User: What is the target, and where does the antibody sit?

Model: It is an Escherichia coli adhesin for cattle intestine colonization, possibly just one domain. The site covers several strands, a short helix and a neighboring loop. All structures here are computed, and each verdict reflects a predicted interface score rather than a measured affinity.

User: The target sequence is: MNDVAGNPTSVSRVALVDATPPVVTINPVATDNVINTPEHTQAQIISGTVTGAQAGDIVTVTLNNSDYTTVVDGSGNWSLGVPASVVSGLVDGSYPVSVSVTDRAGNSGSQSLTVTVNTAAPLSALTALRAMM

The starting Fv is: VH: DVQLQESGPSLVKPSQTLSLTCSVTGDFIELQPWSWIRKFPGNRLEYMGFVAFADITLYNPSLKSRISITRDTSKNQYYLDLNSVTTEDTATYYCANERGQYWGQGTLVTVSA VL: DIVLTQSPATLSVTPGNSVSLSCRASQSVGKRLHWYQQKSHESPRLLIKYASQSLSGIPSRFSGSGSGTDFTLSINSVETEDFGMYFCQQKHGMPYTFGGGTKLEIK

Folding the sequences together gives this model.
């Protein structure tokens, strides 16, 4: 909104960003969304991107029915470090990982994926050969 | 049963750095953002800023040239450093999680010559 | 900075009566408005988040309403334990400012 003298109002231009819901992506956890024996004793990074949010906006990550929070950085990335002791407490099974962001205008974006915890060791090739003998 | 406890000096001289520690038990500090808030004489509250995973910070712009909020996950602690203090920085300092659910009991810091 | 103006500055009430506390923002904060109680020598206690959302462990006599610039904290049937300071806080933009507070006192 500019008057005849060319005085712009900043309100209308800032509002254009606020009309778009944030878009969330989630990178694969533990490379392939499977936490196996070596990974089960390590901290795990859950990470991704958000467009349409500002640096410092809260990102909520839900894992194993617990909500954790982190923030969007200055490049539109987010990450959360899950401590090794928390990862080790996950019994074998499948866990939805849900991520949500609500921007400053109140628009919400979310995404989910499934992480499998599988700590059962497969039979080795040698062990399998002995069983066949 | 998350608990927060502030610690640090109760008296700081003008021009020095005010340094406080918040010790957190009952949760891992990696898993949410953590804040510092202060209350001046006369019941005025001021939000100072937070630190989040990957050391991402967001500060009150009025403090940005003087404030640093850091964390140490191995100790499950986070810290406030406020440089170049004056008597106007005399306040009760609180640590709290960013969502405001858990607060320390507060520590009074007096800035006086 | 977003200025939050709380009124009245002091509210005297007889226990059992209901009260409403006002918080007005200098610009819209949507629903990113939170209410705290602070009693003497205690830390702030979160009562209401996001203008109207209740919290576990907070008595149901506390409720919040509003959006944008005008917000209200309601206390139905005030109890003696409710006396103290009440602050609103916005988290729409940094700095996350607080209002100047309303003192709730016994009449």
């Amino acid at each position: 909104m500019n008057d005849v003298a060319g005085n712009p109002t900043s309100v209308s231009r800032v509002a254009l960003v606020d009309a778009t819901p944030p878009v969330v992506t989630i990178n694969p956890v533990a490379t392939d969304n499977v936490i196996n024996t070596p990974e089960h004793t390590q901290a795990q990074i859950i990470s991704g991107t958000v467009t349409g949010a500002q640096a410092g906006d809260i990102v909520t990550v839900t894992l194993n029915n617990s909500d954790y929070t982190t923030v969007v950085d200055g490049s539109g990335n987010w990450s959360l470090g899950v401590p090794a002791s928390v990862v080790s407490g996950l019994v074998d099974g499948s866990y939805p990982v849900s991520v949500s962001v609500t921007d400053r205008a109140g628009n919400s974006g979310s995404q989910s994926l499934t992480v499998t915890v599988n700590t059962a060791a497969p039979l080795s090739a040698l062990t399998a050969l002995r069983a066949m003998m | 049963d998350v608990q927060l406890q502030e610690s640090g000096p109760s008296l700081v001289k003008p021009s020095q750095t005010l340094s406080l520690t918040c010790s957190v038990t009952g949760d891992f500090i990696e898993l949410q953002p953590w804040s510092w808030i202060r209350k001046f004489p006369g019941n005025r509250l001021e939000y100072m800023g937070f630190v989040a995973f990957a050391d991402i910070t967001l500060y009150n712009p009025s403090l940005k040239s003087r404030i640093s909020i850091t964390r140490d996950t191995s100790k499950n602690q986070y810290y406030l450093d406020l440089n170049s203090v004056t008597t106007e920085d005399t306040a009760t300092y609180y640590c709290a999680n960013e969502r405001g659910q858990y607060w320390g009991q507060g520590t009074l810091v007096t800035v006086s010559a | 900075d977003i200025v939050l103006t709380q009124s009245p500055a002091t509210l005297s009430v007889t226990p059992g009566n209901s009260v409403s506390l006002s918080c007005r923002a200098s610009q819209s904060v949507g629903k990113r408005l939170h209410w705290y109680q602070q009693k003497s020598h205690e830390s702030p206690r979160l009562l209401i988040k996001y203008a109207s959302q209740s919290l576990s462990g907070i008595p149901s006599r506390f409720s919040g309403s509003g959006s944008g610039t005008d917000f209200t904290l309601s206390i139905n049937s005030v109890e003696t334990e409710d006396f103290g300071m009440y602050f609103c806080q916005q988290k729409h933009g940094m700095p996350y400012t607080f209002g100047g507070g309303t003192k709730l006192e016994i009449k």

I number each chain sequentially, marking heavy-chain residues H: and light-chain residues L:, with no prefix for the target. What does the substitution H:E30A do?

Model: H:Glu30 only grazes Thr69, Leu80, Gly81 and Pro83, yet the mutant is a far poorer predicted binder, with no reliable pose. Such faint contacts do not explain the loss.

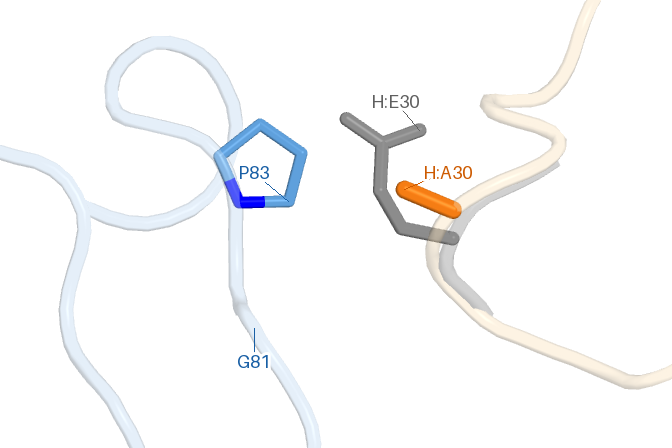
H:E30A near target Gly81 and Pro83, with the old side chain gray, the new one orange and target residues blue. Each close-up shows one of several predicted models, with close polar atoms joined by dashes; the discussion ignores those that don't recur across predictions.

User: What about H:L31D?

Model: H:Leu31 rests against Tyr68, Leu80 and Pro83 and forms a backbone-to-backbone hydrogen bond with Thr69. The modelled interaction gets much weaker, and the pose is uncertain. Burying a carboxylate in this hydrophobic patch is probably costly.

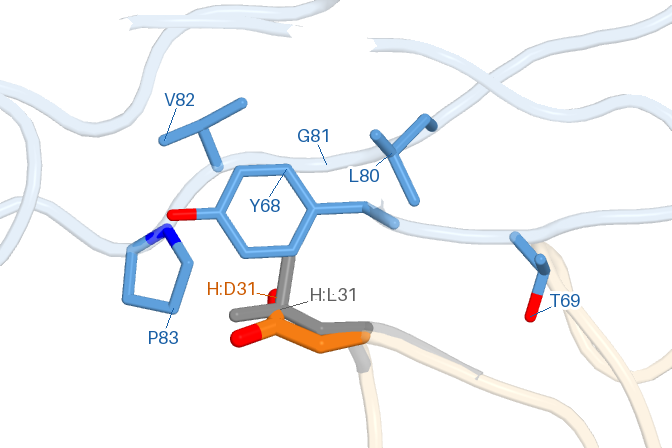
H:L31D overlaid on the earlier pose, near Tyr68, Leu80 and Pro83.

User: And H:L31V with H:E98S?

Model: Besides that leucine, this replaces H:Glu98, which brushes Ile58. The mutant is far inferior by the score. Valine keeps Tyr68, Pro83 and the backbone bond but misses Leu80, while serine has no lasting contact. Shorter reach may matter, though neither substitution is isolated.

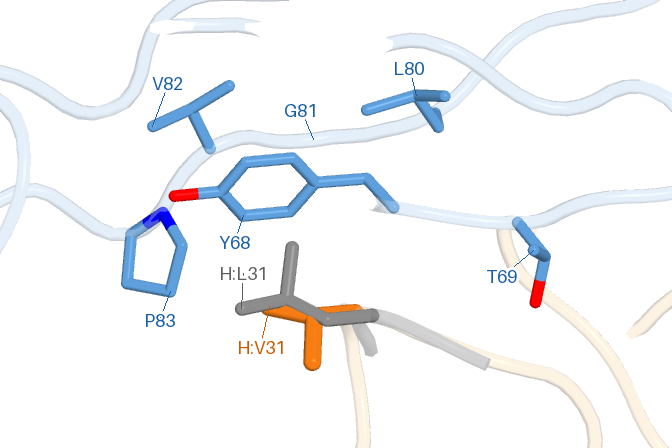
H:L31V near Tyr68, Leu80 and Pro83.

User: How does H:F53L fare?

Model: H:Phe53 lies against Ile45, Ser79, Leu80 and Gly81. Leucine gives a much poorer predicted binder that cannot be placed confidently. This surface may need a broad, flat ring.

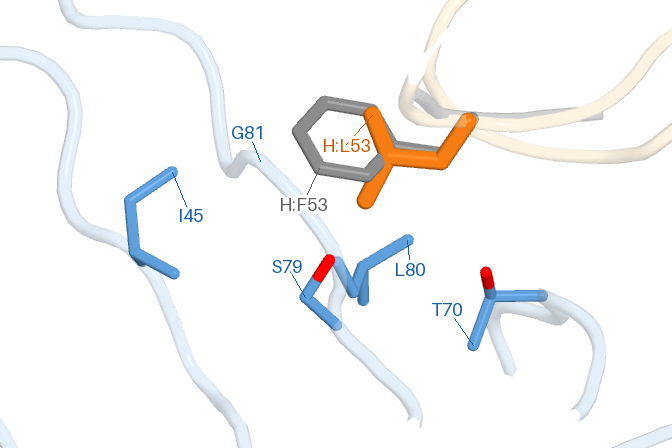
H:F53L overlaid on the earlier pose, near Ile45, Ser79, Leu80 and Gly81.

User: What about H:P33A with L:R32Y?

Model: H:Pro33 packs against Thr69. L:Arg32 hydrogen-bonds to the backbone of Thr102 and Asp103, close to the like-charged Arg104. The modelled interaction weakens sharply. Alanine hardly reaches Thr69, tyrosine touches Thr102 and bonds to the Gly106 backbone, and H:Phe53 loses Ile45. Either substitution could be responsible.

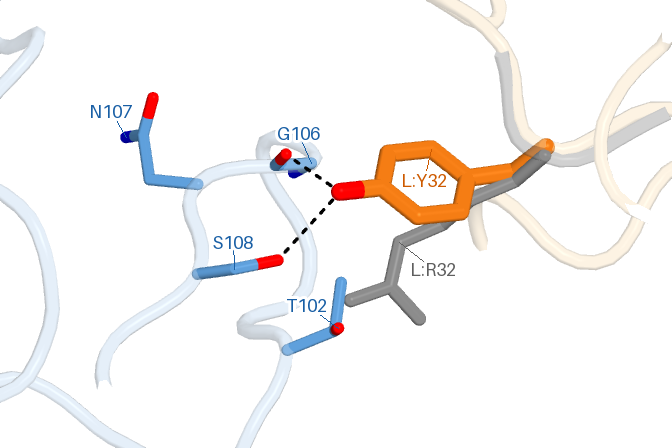
L:R32Y near Thr102 and Gly106, with the old binder overlaid on the new pose.

User: And H:L31R?

Model: This again replaces the leucine touching Tyr68, Leu80 and Pro83. The mutant is inferior by the score. Arginine keeps Tyr68 and the Thr69 bond and adds a hydrogen bond to the Asp67 backbone, but leaves Leu80 and Pro83. Polar gains apparently do not repay the lost hydrophobic packing.

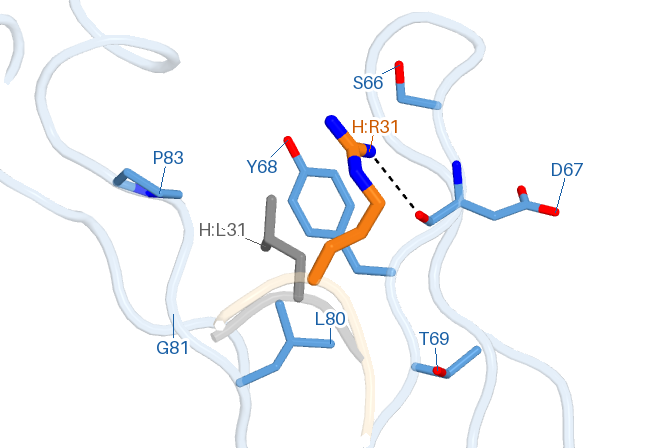
H:L31R near Asp67, Tyr68, Leu80 and Pro83.

User: What does L:G30N do?

Model: L:Gly30 has no consistent target contact. The mutant is a better predicted binder and becomes the working design. Asparagine hydrogen-bonds to the Arg104 backbone and touches Ala105, probably giving the light chain another hold on this loop.

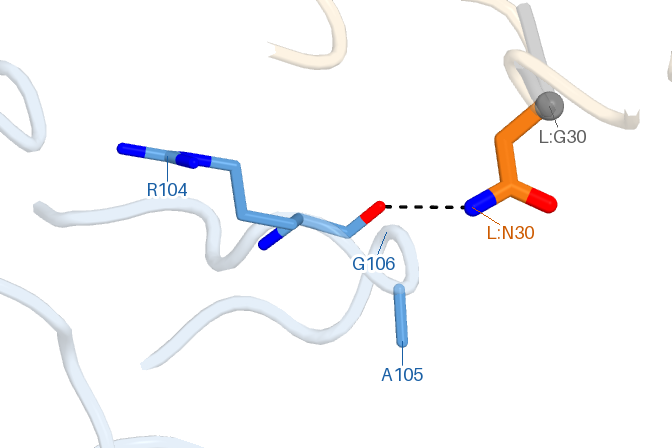
L:G30N near Arg104, Ala105 and Gly106.

User: What about H:L31A with H:R99Y?

Model: H:Leu31 occupies the hydrophobic patch, while H:Arg99 skims Asp67 and Thr69. Against the working design, the modelled interaction gets far weaker, with no dependable pose. Alanine plausibly leaves the patch unfilled, but tyrosine may contribute too.

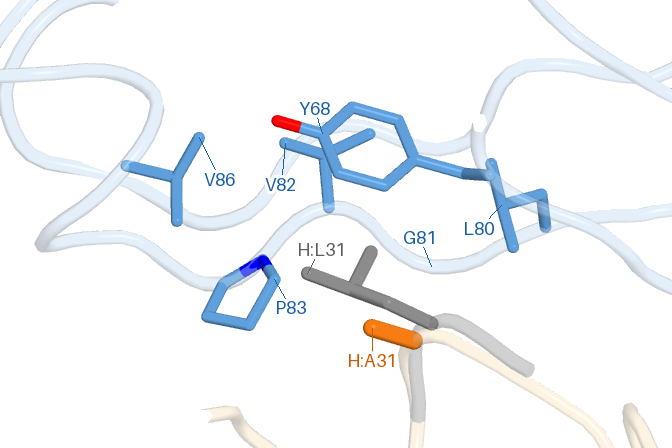
H:L31A overlaid on the earlier pose, near Tyr68, Leu80 and Pro83.

User: And H:F28Y?

Model: H:Phe28 leans on Pro83 and Val86. The score is essentially unchanged, so the working design stays. Tyrosine keeps both contacts and adds a hydrogen bond to Ser85, which may merely replace one with water.

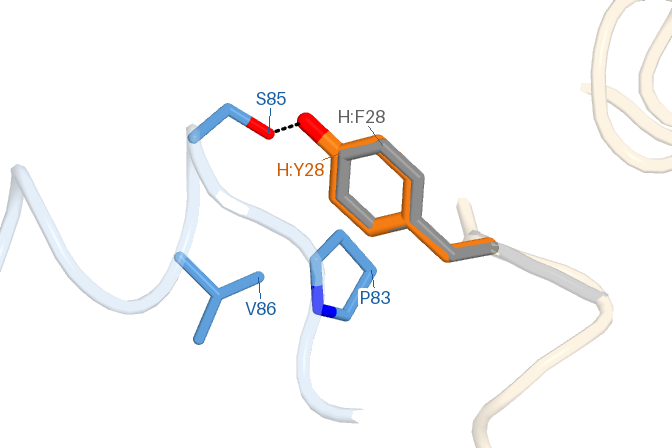
H:F28Y near Pro83, Ser85 and Val86.

User: How about H:P33A with H:I56V?

Model: The proline meets Thr69, and H:Ile56 touches Val71 and Asp73. This mutant is a much poorer predicted binder. Alanine only grazes Thr69, and valine keeps Val71 but loses Asp73. Both trim packing along one strand, and this pair alone cannot show which matters.

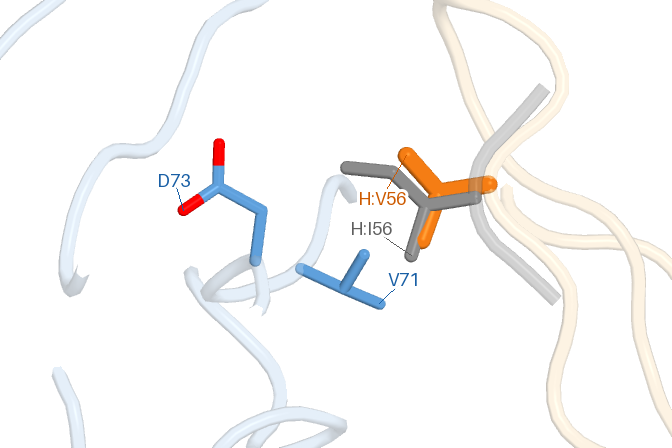
H:I56V near Val71 and Asp73.

User: What does H:F53H do?

Model: It replaces the ring covering Ile45 and Ser79 through Gly81. The modelled interaction gets weaker. Histidine hydrogen-bonds to Ser79 and the Gly81 backbone and keeps Leu80, but loses Ile45. Together with the leucine mutant, this suggests a need for both ring shape and hydrophobic bulk.

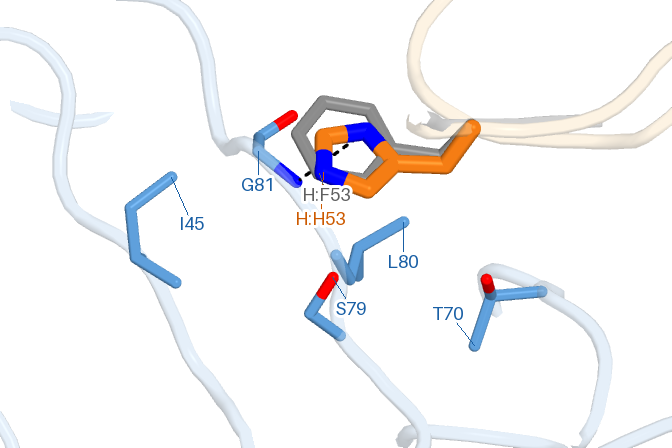
H:F53H near Ile45, Ser79, Leu80 and Gly81.

User: And H:R99K with L:H92Y?

Model: H:Arg99 brushes Asp67 and Thr69, and L:His92 rests against Arg104. The mutant is superior by the score, so both substitutions join the working design. Lysine just grazes Thr69, while tyrosine packs against Arg104 and hydrogen-bonds to it through its own backbone. A larger ring may suit that arginine, but the credit cannot be divided.

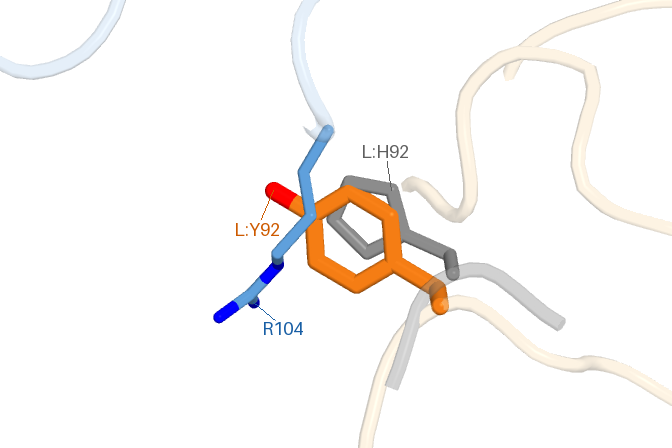
L:H92Y beside Arg104.

User: What about H:P33A with L:R32F?

Model: H:Pro33 touches Thr69, while L:Arg32 bonds to the Thr102 and Asp103 backbone and now packs against Arg104. Predicted binding is far weaker, and no trustworthy pose emerges. Phenylalanine cannot donate those hydrogen bonds, although losing the proline might be enough.

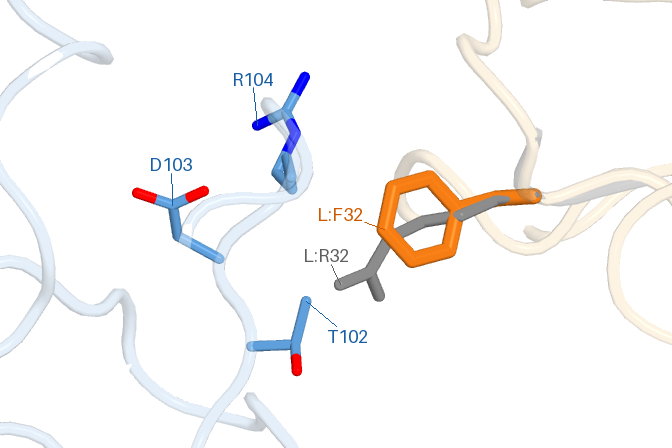
L:R32F overlaid on the earlier pose, near Thr102, Asp103 and Arg104.

User: And H:F28Y with H:I56V?

Model: H:Phe28 contacts Pro83 and Val86, and H:Ile56 contacts Val71 and Asp73. The mutant scores about level with the working design and is not kept. All those contacts persist, and tyrosine again bonds to Ser85. Valine therefore seems tolerable here.

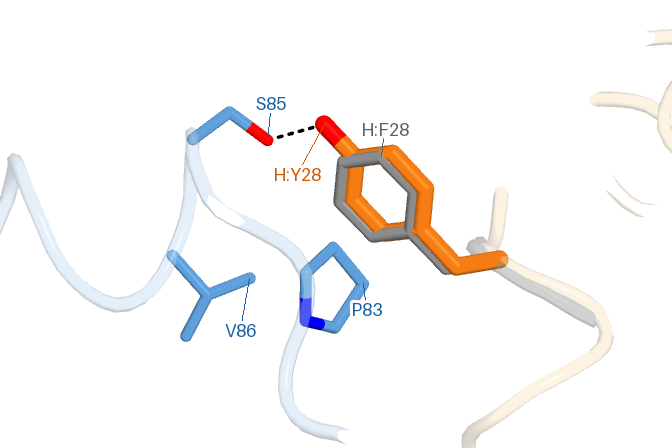
H:F28Y beside Pro83, Ser85 and Val86.

User: What does H:P33A do alone?

Model: It removes the proline ring lying against Thr69. The result is a far poorer predicted binder. Alanine still touches Thr69, so contacts offer little explanation. Proline may shape the loop carrying H:Leu31, and its loss could account for the earlier pairs containing H:P33A.

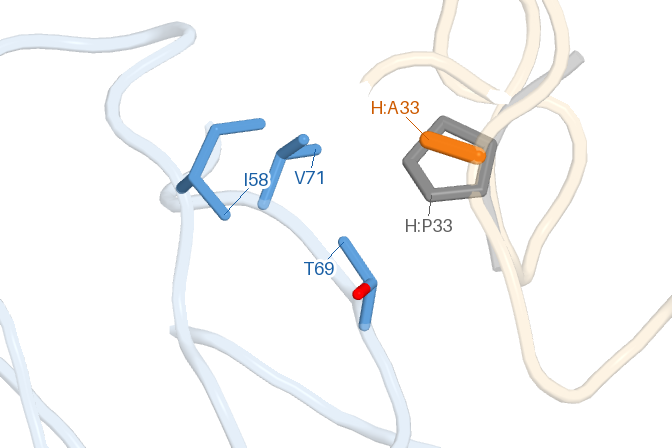
H:P33A near Ile58, Thr69 and Val71.

User: And H:P33A with H:A54K?

Model: Alongside the proline at Thr69, this changes H:Ala54, which skims Ser79. The mutant is greatly inferior by the score. Alanine retains Thr69, and lysine likewise only skims Ser79, apparently offering nothing to offset the missing proline.

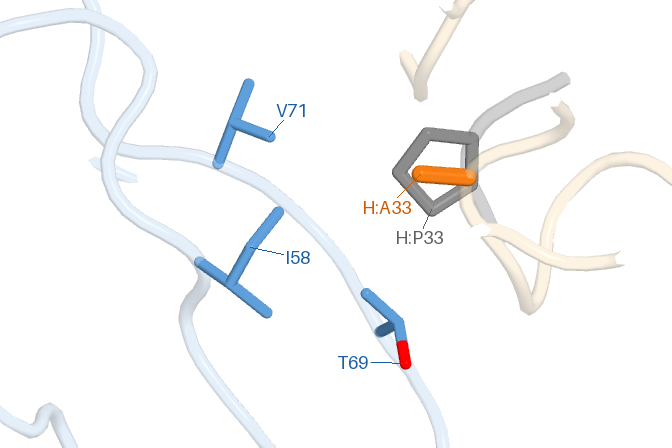
H:P33A beside Ile58, Thr69 and Val71.

User: What about H:L31I with H:I56H?

Model: H:Leu31 packs against Tyr68, Leu80 and Pro83, and H:Ile56 against Val71 and Asp73. The modelled interaction gets much weaker, leaving the pose unresolved. Isoleucine's branching may fit the patch poorly, or histidine may be too polar for Val71.

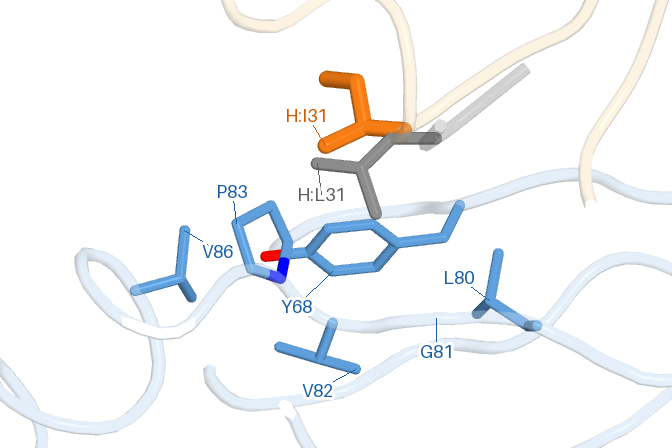
H:L31I overlaid on the earlier pose, near Tyr68, Leu80 and Pro83.

User: Which design comes out best overall?

Model: The working design with L:G30N, H:R99K and L:H92Y is a better predicted binder than the start, with a confidently modelled interface.

Its sequence is: VH: DVQLQESGPSLVKPSQTLSLTCSVTGDFIELQPWSWIRKFPGNRLEYMGFVAFADITLYNPSLKSRISITRDTSKNQYYLDLNSVTTEDTATYYCANEKGQYWGQGTLVTVSA VL: DIVLTQSPATLSVTPGNSVSLSCRASQSVNKRLHWYQQKSHESPRLLIKYASQSLSGIPSRFSGSGSGTDFTLSINSVETEDFGMYFCQQKYGMPYTFGGGTKLEIK

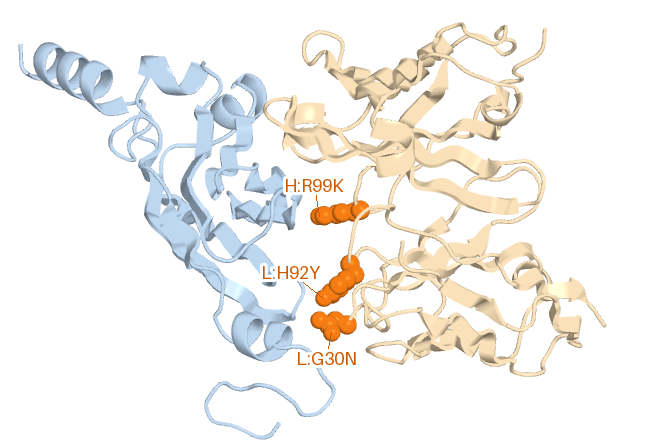
The final complex, with the target pale blue, the binder pale orange and side chains that differ from the start as orange spheres.

User: So what does this target want from a binder?

Model: The predictions favor a hydrophobic heavy-chain core: H:Leu31 against Tyr68, Leu80 and Pro83 with its backbone bonded to Thr69, and H:Phe53 reaching Ile45. They also favor keeping H:Pro33 and H:Glu30, despite their modest contacts. H:Phe28 accepts tyrosine against Pro83 and Val86, and H:Ile56 appears to accept valine beside Val71.

On the light chain, they favor hydrogen bonds to the backbone from Thr102 to Arg104, supplied by L:Asn30 and L:Arg32, though the arginine is never changed alone. L:Tyr92 against Arg104 is favored in combination with H:Lys99.

They argue against charge in place of H:Leu31, a smaller or more polar replacement for H:Phe53, and trading hydrophobic packing for extra hydrogen bonds.